Biochemist: How does a nanobody grip a largely helical surface where greasy side chains lie among charged ones? The target is a HigA family addiction module antidote protein from Spirochaetota.

Target sequence: MDEKFELPKIGDILVEEFLEPLEITPYRLAKDLGVSTSSILDLVHNKRKISVEMALRLSKYFGTTSKFWLNMQNELDLREMQEKLEKELDKIPNCKKTA

Starting nanobody: EVQVVESGGGLVQPGGSLRLSCAASGFSFDNSVQLLAWYRQAPGNQHERVAIITNGGKTNYRDSVKGRFTISRDNAKNTGYLQMNSLKSEDTAVYYCATLNLTGVGDEFSLKYWGQGTQVTVSS

This is the structural model for those sequences.
Amino acid sequence: MDEKFELPKIGDILVEEFLEPLEITPYRLAKDLGVSTSSILDLVHNKRKISVEMALRLSKYFGTTSKFWLNMQNELDLREMQEKLEKELDKIPNCKKTA
Amino acid sequence: EVQVVESGGGLVQPGGSLRLSCAASGFSFDNSVQLLAWYRQAPGNQHERVAIITNGGKTNYRDSVKGRFTISRDNAKNTGYLQMNSLKSEDTAVYYCATLNLTGVGDEFSLKYWGQGTQVTVSS
């Protein structure tokens, strides 16, 4: 059964796929990562993108690959922006050489 | 092609045991599978997560299966497992293995791959 994951926001993935199933609170995550609770709450509430530093901390903590968080964020951002810019991008010609 | 296939289901008596397997192809557990989870769905119900394991080895279980089920993964064999002991009639369901990956296959964005499921029936 192939099931496509709907386009979540990055904080939703953190909560629904990691924090909730592992029973880790945002407070405990912040303490274990050595960052402020407000930094984690901003991620959870989608008020802030994941920085390279935060991605490394999350990757170490959860045992994900080092690029997982940034690659996922890039994919979500690309899909959102492509939808928003579809008509504008259709107006851009392919690069070509003319005599 | 990226695929996940469950196996090991069957018919058992209450108190029996089964070991489910989750074999992945088209990607490597070591590099790609950030989370492995087992879900189950009985007829007429929503699916529910029964166990989860991270690539780093952290686990959690649904309360109703704690102490009876053990999730594991063997990255060298590209395979996950769910050892189910002391089975009860309420464990009857189709069991699905879900992997959380970042995939770039085609134009589809997919974080989770589900298999076809394997039926587990616990009846006296």

Structural biologist: It has to cover the hydrophobic groups while leaving the polar ones water or a partner. All structures and outcomes here come from comparing predicted interfaces, with nothing measured. Numbering runs sequentially along each chain, following no antibody scheme.

Biochemist: The starting design is our incumbent. What about threonine 54 to valine in CDR2?

Structural biologist: Thr54 rests against target Leu22. The design comes out level in the prediction, so the incumbent stays. Valine also reaches target Phe18 and Phe62, but losses elsewhere, including binder Asn60's hydrogen bond to target Glu23, may offset that.

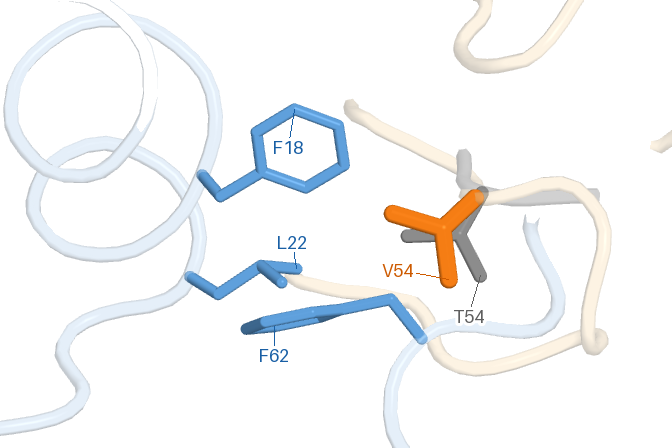
Threonine 54 (gray) to valine (orange), with target Phe18, Leu22 and Phe62 in blue. The close-ups each come from a single predicted structure, whose polar contacts are dashed; the text counts only contacts that most of the models share.

Biochemist: And leucine 111 to alanine in CDR3?

Structural biologist: Leu111 touches target Phe5, Ile13 and Met72. This design is expected to be a weaker binder. Its placement is uncertain, but alanine is probably too short to cover that hydrophobic patch.

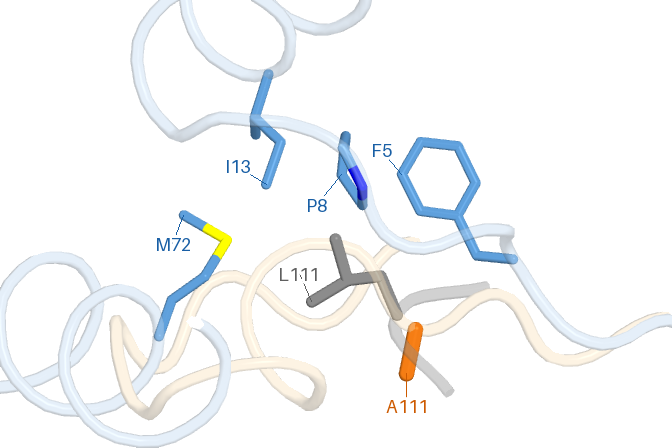
Leucine 111 to alanine, overlaid on the incumbent's pose beside target Phe5, Pro8, Ile13 and Met72.

Biochemist: Next door, serine 110 to aspartate?

Structural biologist: Ser110 has no consistent target partner. Aspartate comes out behind in the prediction. No reliable pose emerges, and the contacts don't explain the loss.

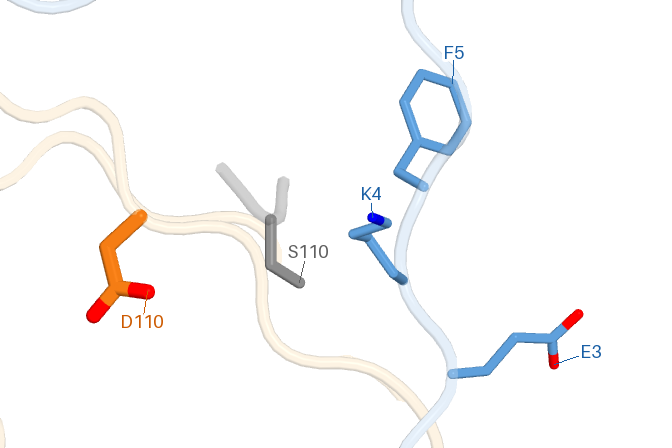
Serine 110 to aspartate, overlaid on the incumbent's pose near target Glu3, Lys4 and Phe5.

Biochemist: What does glycine 56 to glutamate do in CDR2?

Structural biologist: Gly56 only grazes target Phe62 and Gly63. The prediction is essentially unchanged. Glutamate lies against target Gly63 and forms a backbone hydrogen bond there, while binder Asn55 loses its own, which looks like an even trade.

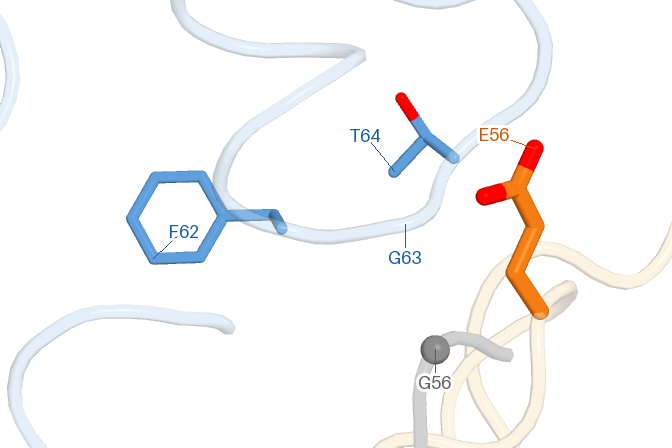
Glycine 56 to glutamate, with target Phe62, Gly63 and Thr64.

Biochemist: Phenylalanine 109 to isoleucine, in CDR3?

Structural biologist: The ring lies on a target helix, across Glu75, Leu76 and Arg79. A weaker binder is expected. The pose is unresolved; perhaps a smaller, branched side chain cannot span those helical turns.

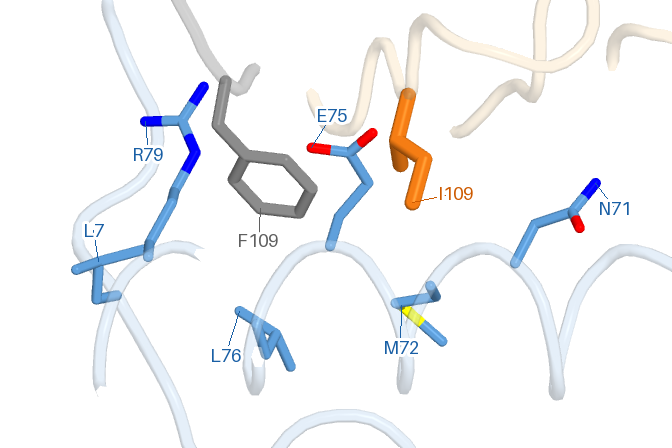
Phenylalanine 109 to isoleucine, overlaid on the incumbent's pose near target Glu75, Leu76 and Arg79.

Biochemist: How about leucine 35 to phenylalanine in CDR1?

Structural biologist: Leu35 sits against target Glu17 and Phe18. In the prediction, this design comes out behind. It has no dependable pose, so crowding by the larger ring is only a guess.

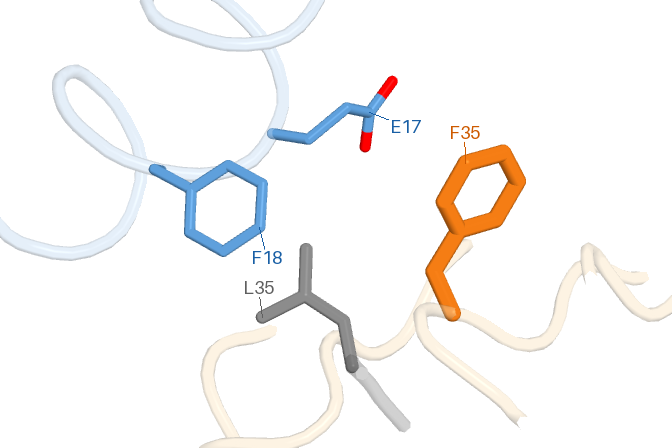
Leucine 35 to phenylalanine, with target Glu17 and Phe18.

Biochemist: Isoleucine 52 to aspartate, in CDR2?

Structural biologist: Ile52 covers target Pro21. The edit is expected to give a weaker binder. The geometry is uncertain, but proline's ring would offer a buried charge little compensation for lost water.

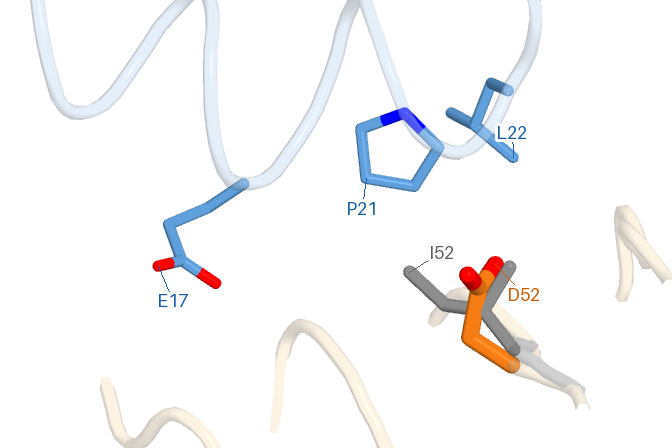
Isoleucine 52 to aspartate, overlaid on the incumbent's pose near target Glu17, Pro21 and Leu22.

Biochemist: And aspartate 107 to glutamine in CDR3?

Structural biologist: Asp107 hydrogen-bonds through its backbone to target Arg79. The designs come out about even. Glutamine keeps that bond, which may be why the side chain matters little.

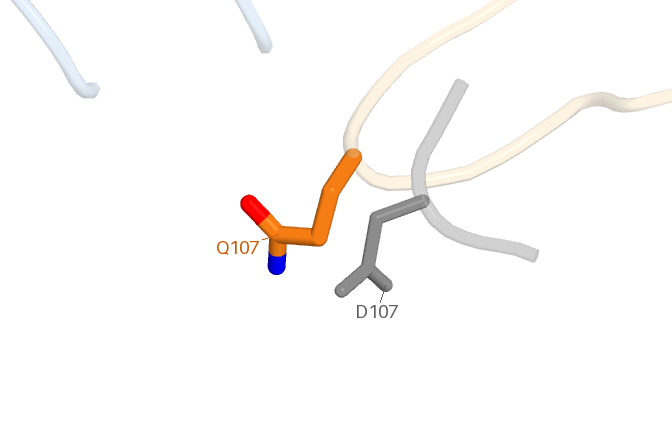
Aspartate 107 to glutamine, with no target residue near enough to draw.

Biochemist: In the same loop, leucine 102 to threonine?

Structural biologist: Leu102 leans on target Asn71, Met72 and Glu75. Threonine comes out behind in the prediction. The complex cannot be placed with confidence, but a shorter, more polar residue probably covers that helix poorly.

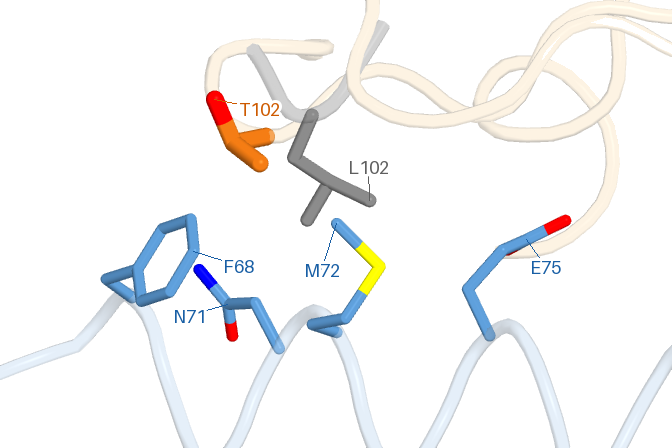
Leucine 102 to threonine, with target Phe68, Asn71, Met72 and Glu75.

Biochemist: What about nearby leucine 100 to serine?

Structural biologist: Leu100 bridges target Glu17, Phe18 and Phe68. This design is expected to be a weaker binder. No trustworthy pose results; presumably serine leaves the two aromatic rings without their hydrophobic partner.

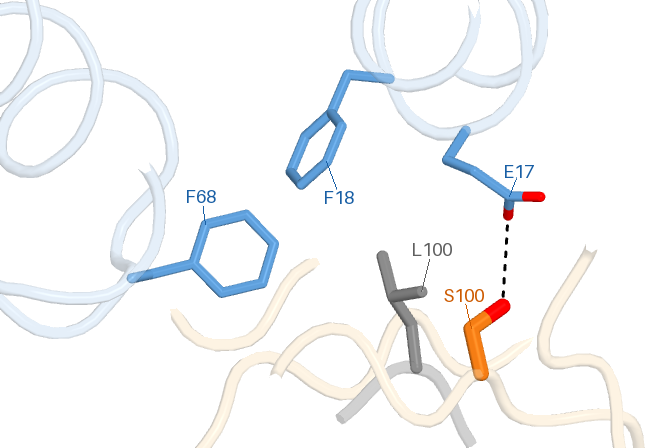
Leucine 100 to serine, with target Glu17, Phe18 and Phe68.

Biochemist: Glycine 104 to valine, also in CDR3?

Structural biologist: Gly104 makes no lasting target contact. The design comes out far ahead in the prediction and becomes the incumbent. Valine takes over contact with target Glu75 from binder Leu102, and binder Leu111 reaches target Phe68. Added surface and a less flexible loop may both contribute.

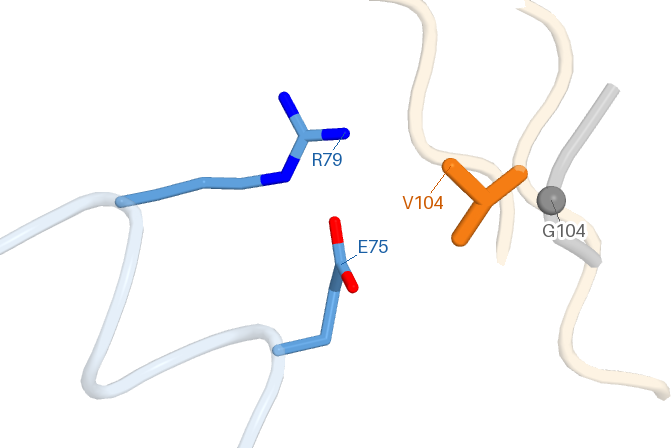
Glycine 104 to valine, with target Glu75 and Arg79.

Biochemist: With Val104 kept, what about asparagine 55 to arginine in CDR2?

Structural biologist: Asn55 hydrogen-bonds to the backbone of target Gly63. The arginine design is expected to be a stronger binder and takes over as incumbent. It retains that bond and lies along target Gly63, Thr64 and Thr65, so extra loop coverage is the likely benefit.

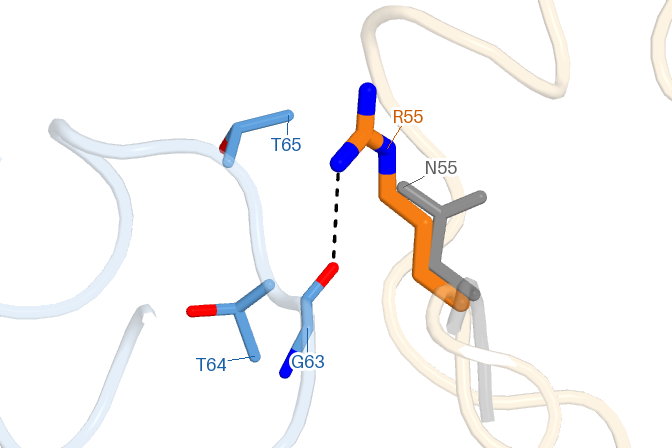
Asparagine 55 to arginine, with target Gly63, Thr64 and Thr65.

Biochemist: And threonine 54 to isoleucine?

Structural biologist: Thr54 now touches target Leu22 and hydrogen-bonds to the backbone of target Phe62. The prediction is about level, so threonine stays. Isoleucine contacts target Phe18, Leu22 and Phe62, as valine does, apparently exchanging polar contact for packing of similar worth.

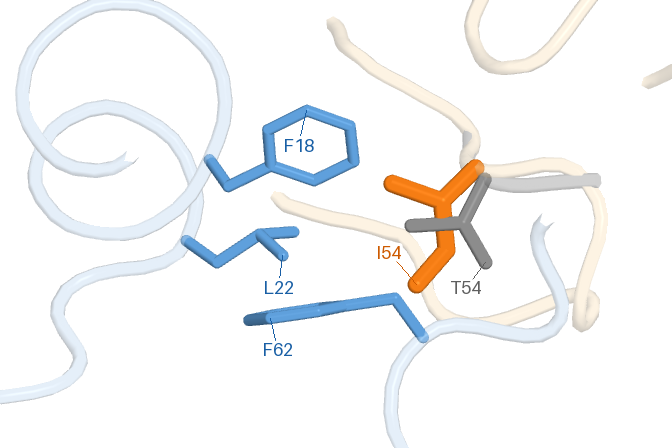
Threonine 54 to isoleucine, with target Phe18, Leu22 and Phe62.

Biochemist: How does leucine 111 to tyrosine fare?

Structural biologist: In the incumbent, Leu111 meets target Ile13 and Met72. Tyrosine comes out ahead in the prediction and is carried forward. It keeps both partners and adds target Pro8, while binder Leu100 and Leu102 regain target Phe68 and Glu75, respectively. Taken with alanine's result, this suggests the patch rewards fuller coverage.

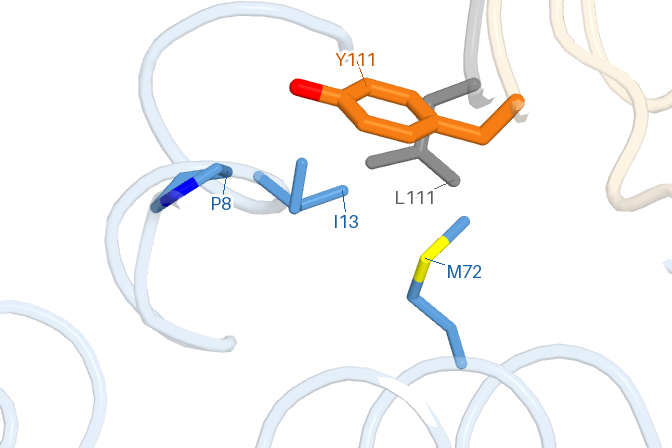
Leucine 111 to tyrosine, with target Pro8, Ile13 and Met72.

Biochemist: Asparagine 31 to proline, in CDR1?

Structural biologist: Asn31 just brushes target Thr65. Predicted binding is much the same, and the incumbent stands. Proline's contact is equally faint, suggesting a peripheral position.

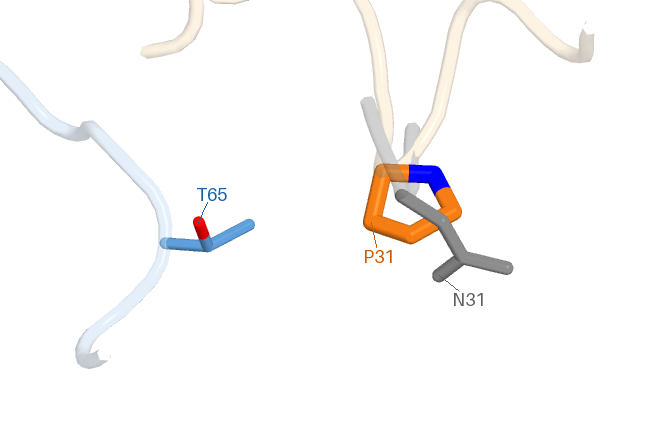
Asparagine 31 to proline, with target Thr65.

Biochemist: What about arginine 55 to glycine?

Structural biologist: Arg55 follows the target loop from Gly63 to Thr65, bonding to its backbone. The glycine design is expected to be a weaker binder. Glycine only skims target Phe62 and Gly63, so the lost packing and hydrogen bond probably account for it.

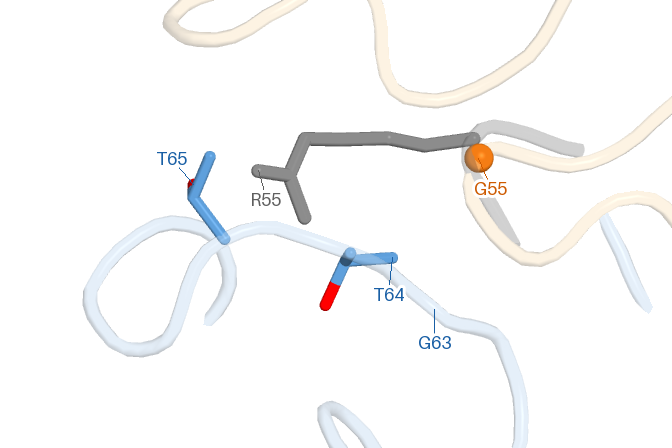
Arginine 55 to glycine, with target Gly63, Thr64 and Thr65.

Biochemist: And arginine 55 to tyrosine?

Structural biologist: Arg55 again starts with that loop packing and hydrogen bond. Tyrosine comes out behind in the prediction. It covers target Thr64 and Thr65 but lacks the bond to target Gly63. Of the residues tried here, only arginine supplies both bond and packing, which may explain its lead.

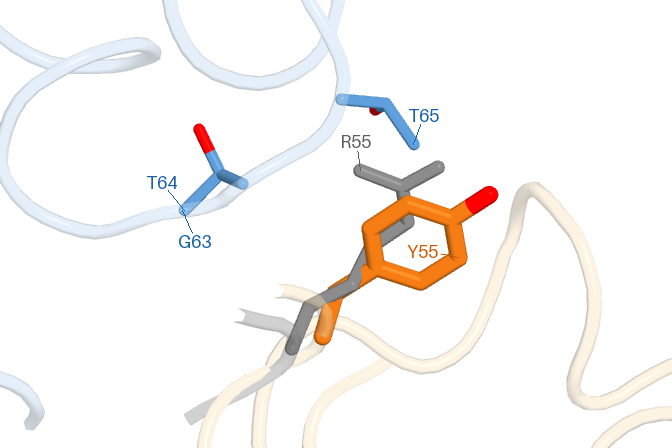
Arginine 55 to tyrosine, with target Gly63, Thr64 and Thr65.

Biochemist: Which design ranks highest overall?

Structural biologist: The one combining glycine 104 to valine, asparagine 55 to arginine and leucine 111 to tyrosine. It comes out far ahead of the start in the prediction, with a confidently modelled interface.

Its sequence: EVQVVESGGGLVQPGGSLRLSCAASGFSFDNSVQLLAWYRQAPGNQHERVAIITRGGKTNYRDSVKGRFTISRDNAKNTGYLQMNSLKSEDTAVYYCATLNLTVVGDEFSYKYWGQGTQVTVSS

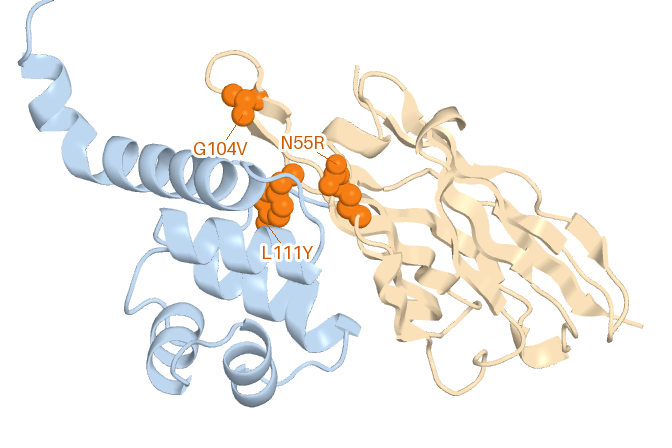
The final complex, with the target pale blue, the binder pale orange and the edited side chains Arg55, Val104 and Tyr111 as orange spheres.

Biochemist: So what does this target want from a binder?

Structural biologist: The predictions favor a broad hydrophobic CDR3 face: binder Leu100 on target Phe18 and Phe68, binder Leu102, Val104 and Phe109 along the target helix from Asn71 to Arg79, and binder Tyr111 over target Pro8, Ile13 and Met72. They also favor aliphatic residues at binder positions 35 and 52, and at 55 a long side chain that both packs and hydrogen-bonds. Binder Lys112 forms a modelled salt bridge with target Glu17, though no edit tests it.

Binder positions 31, 54, 56 and 107 tolerate the edits tried without gain. The predictions argue against shrinking the CDR3 hydrophobic residues, placing phenylalanine at binder position 35, or introducing aspartate at 52 or 110.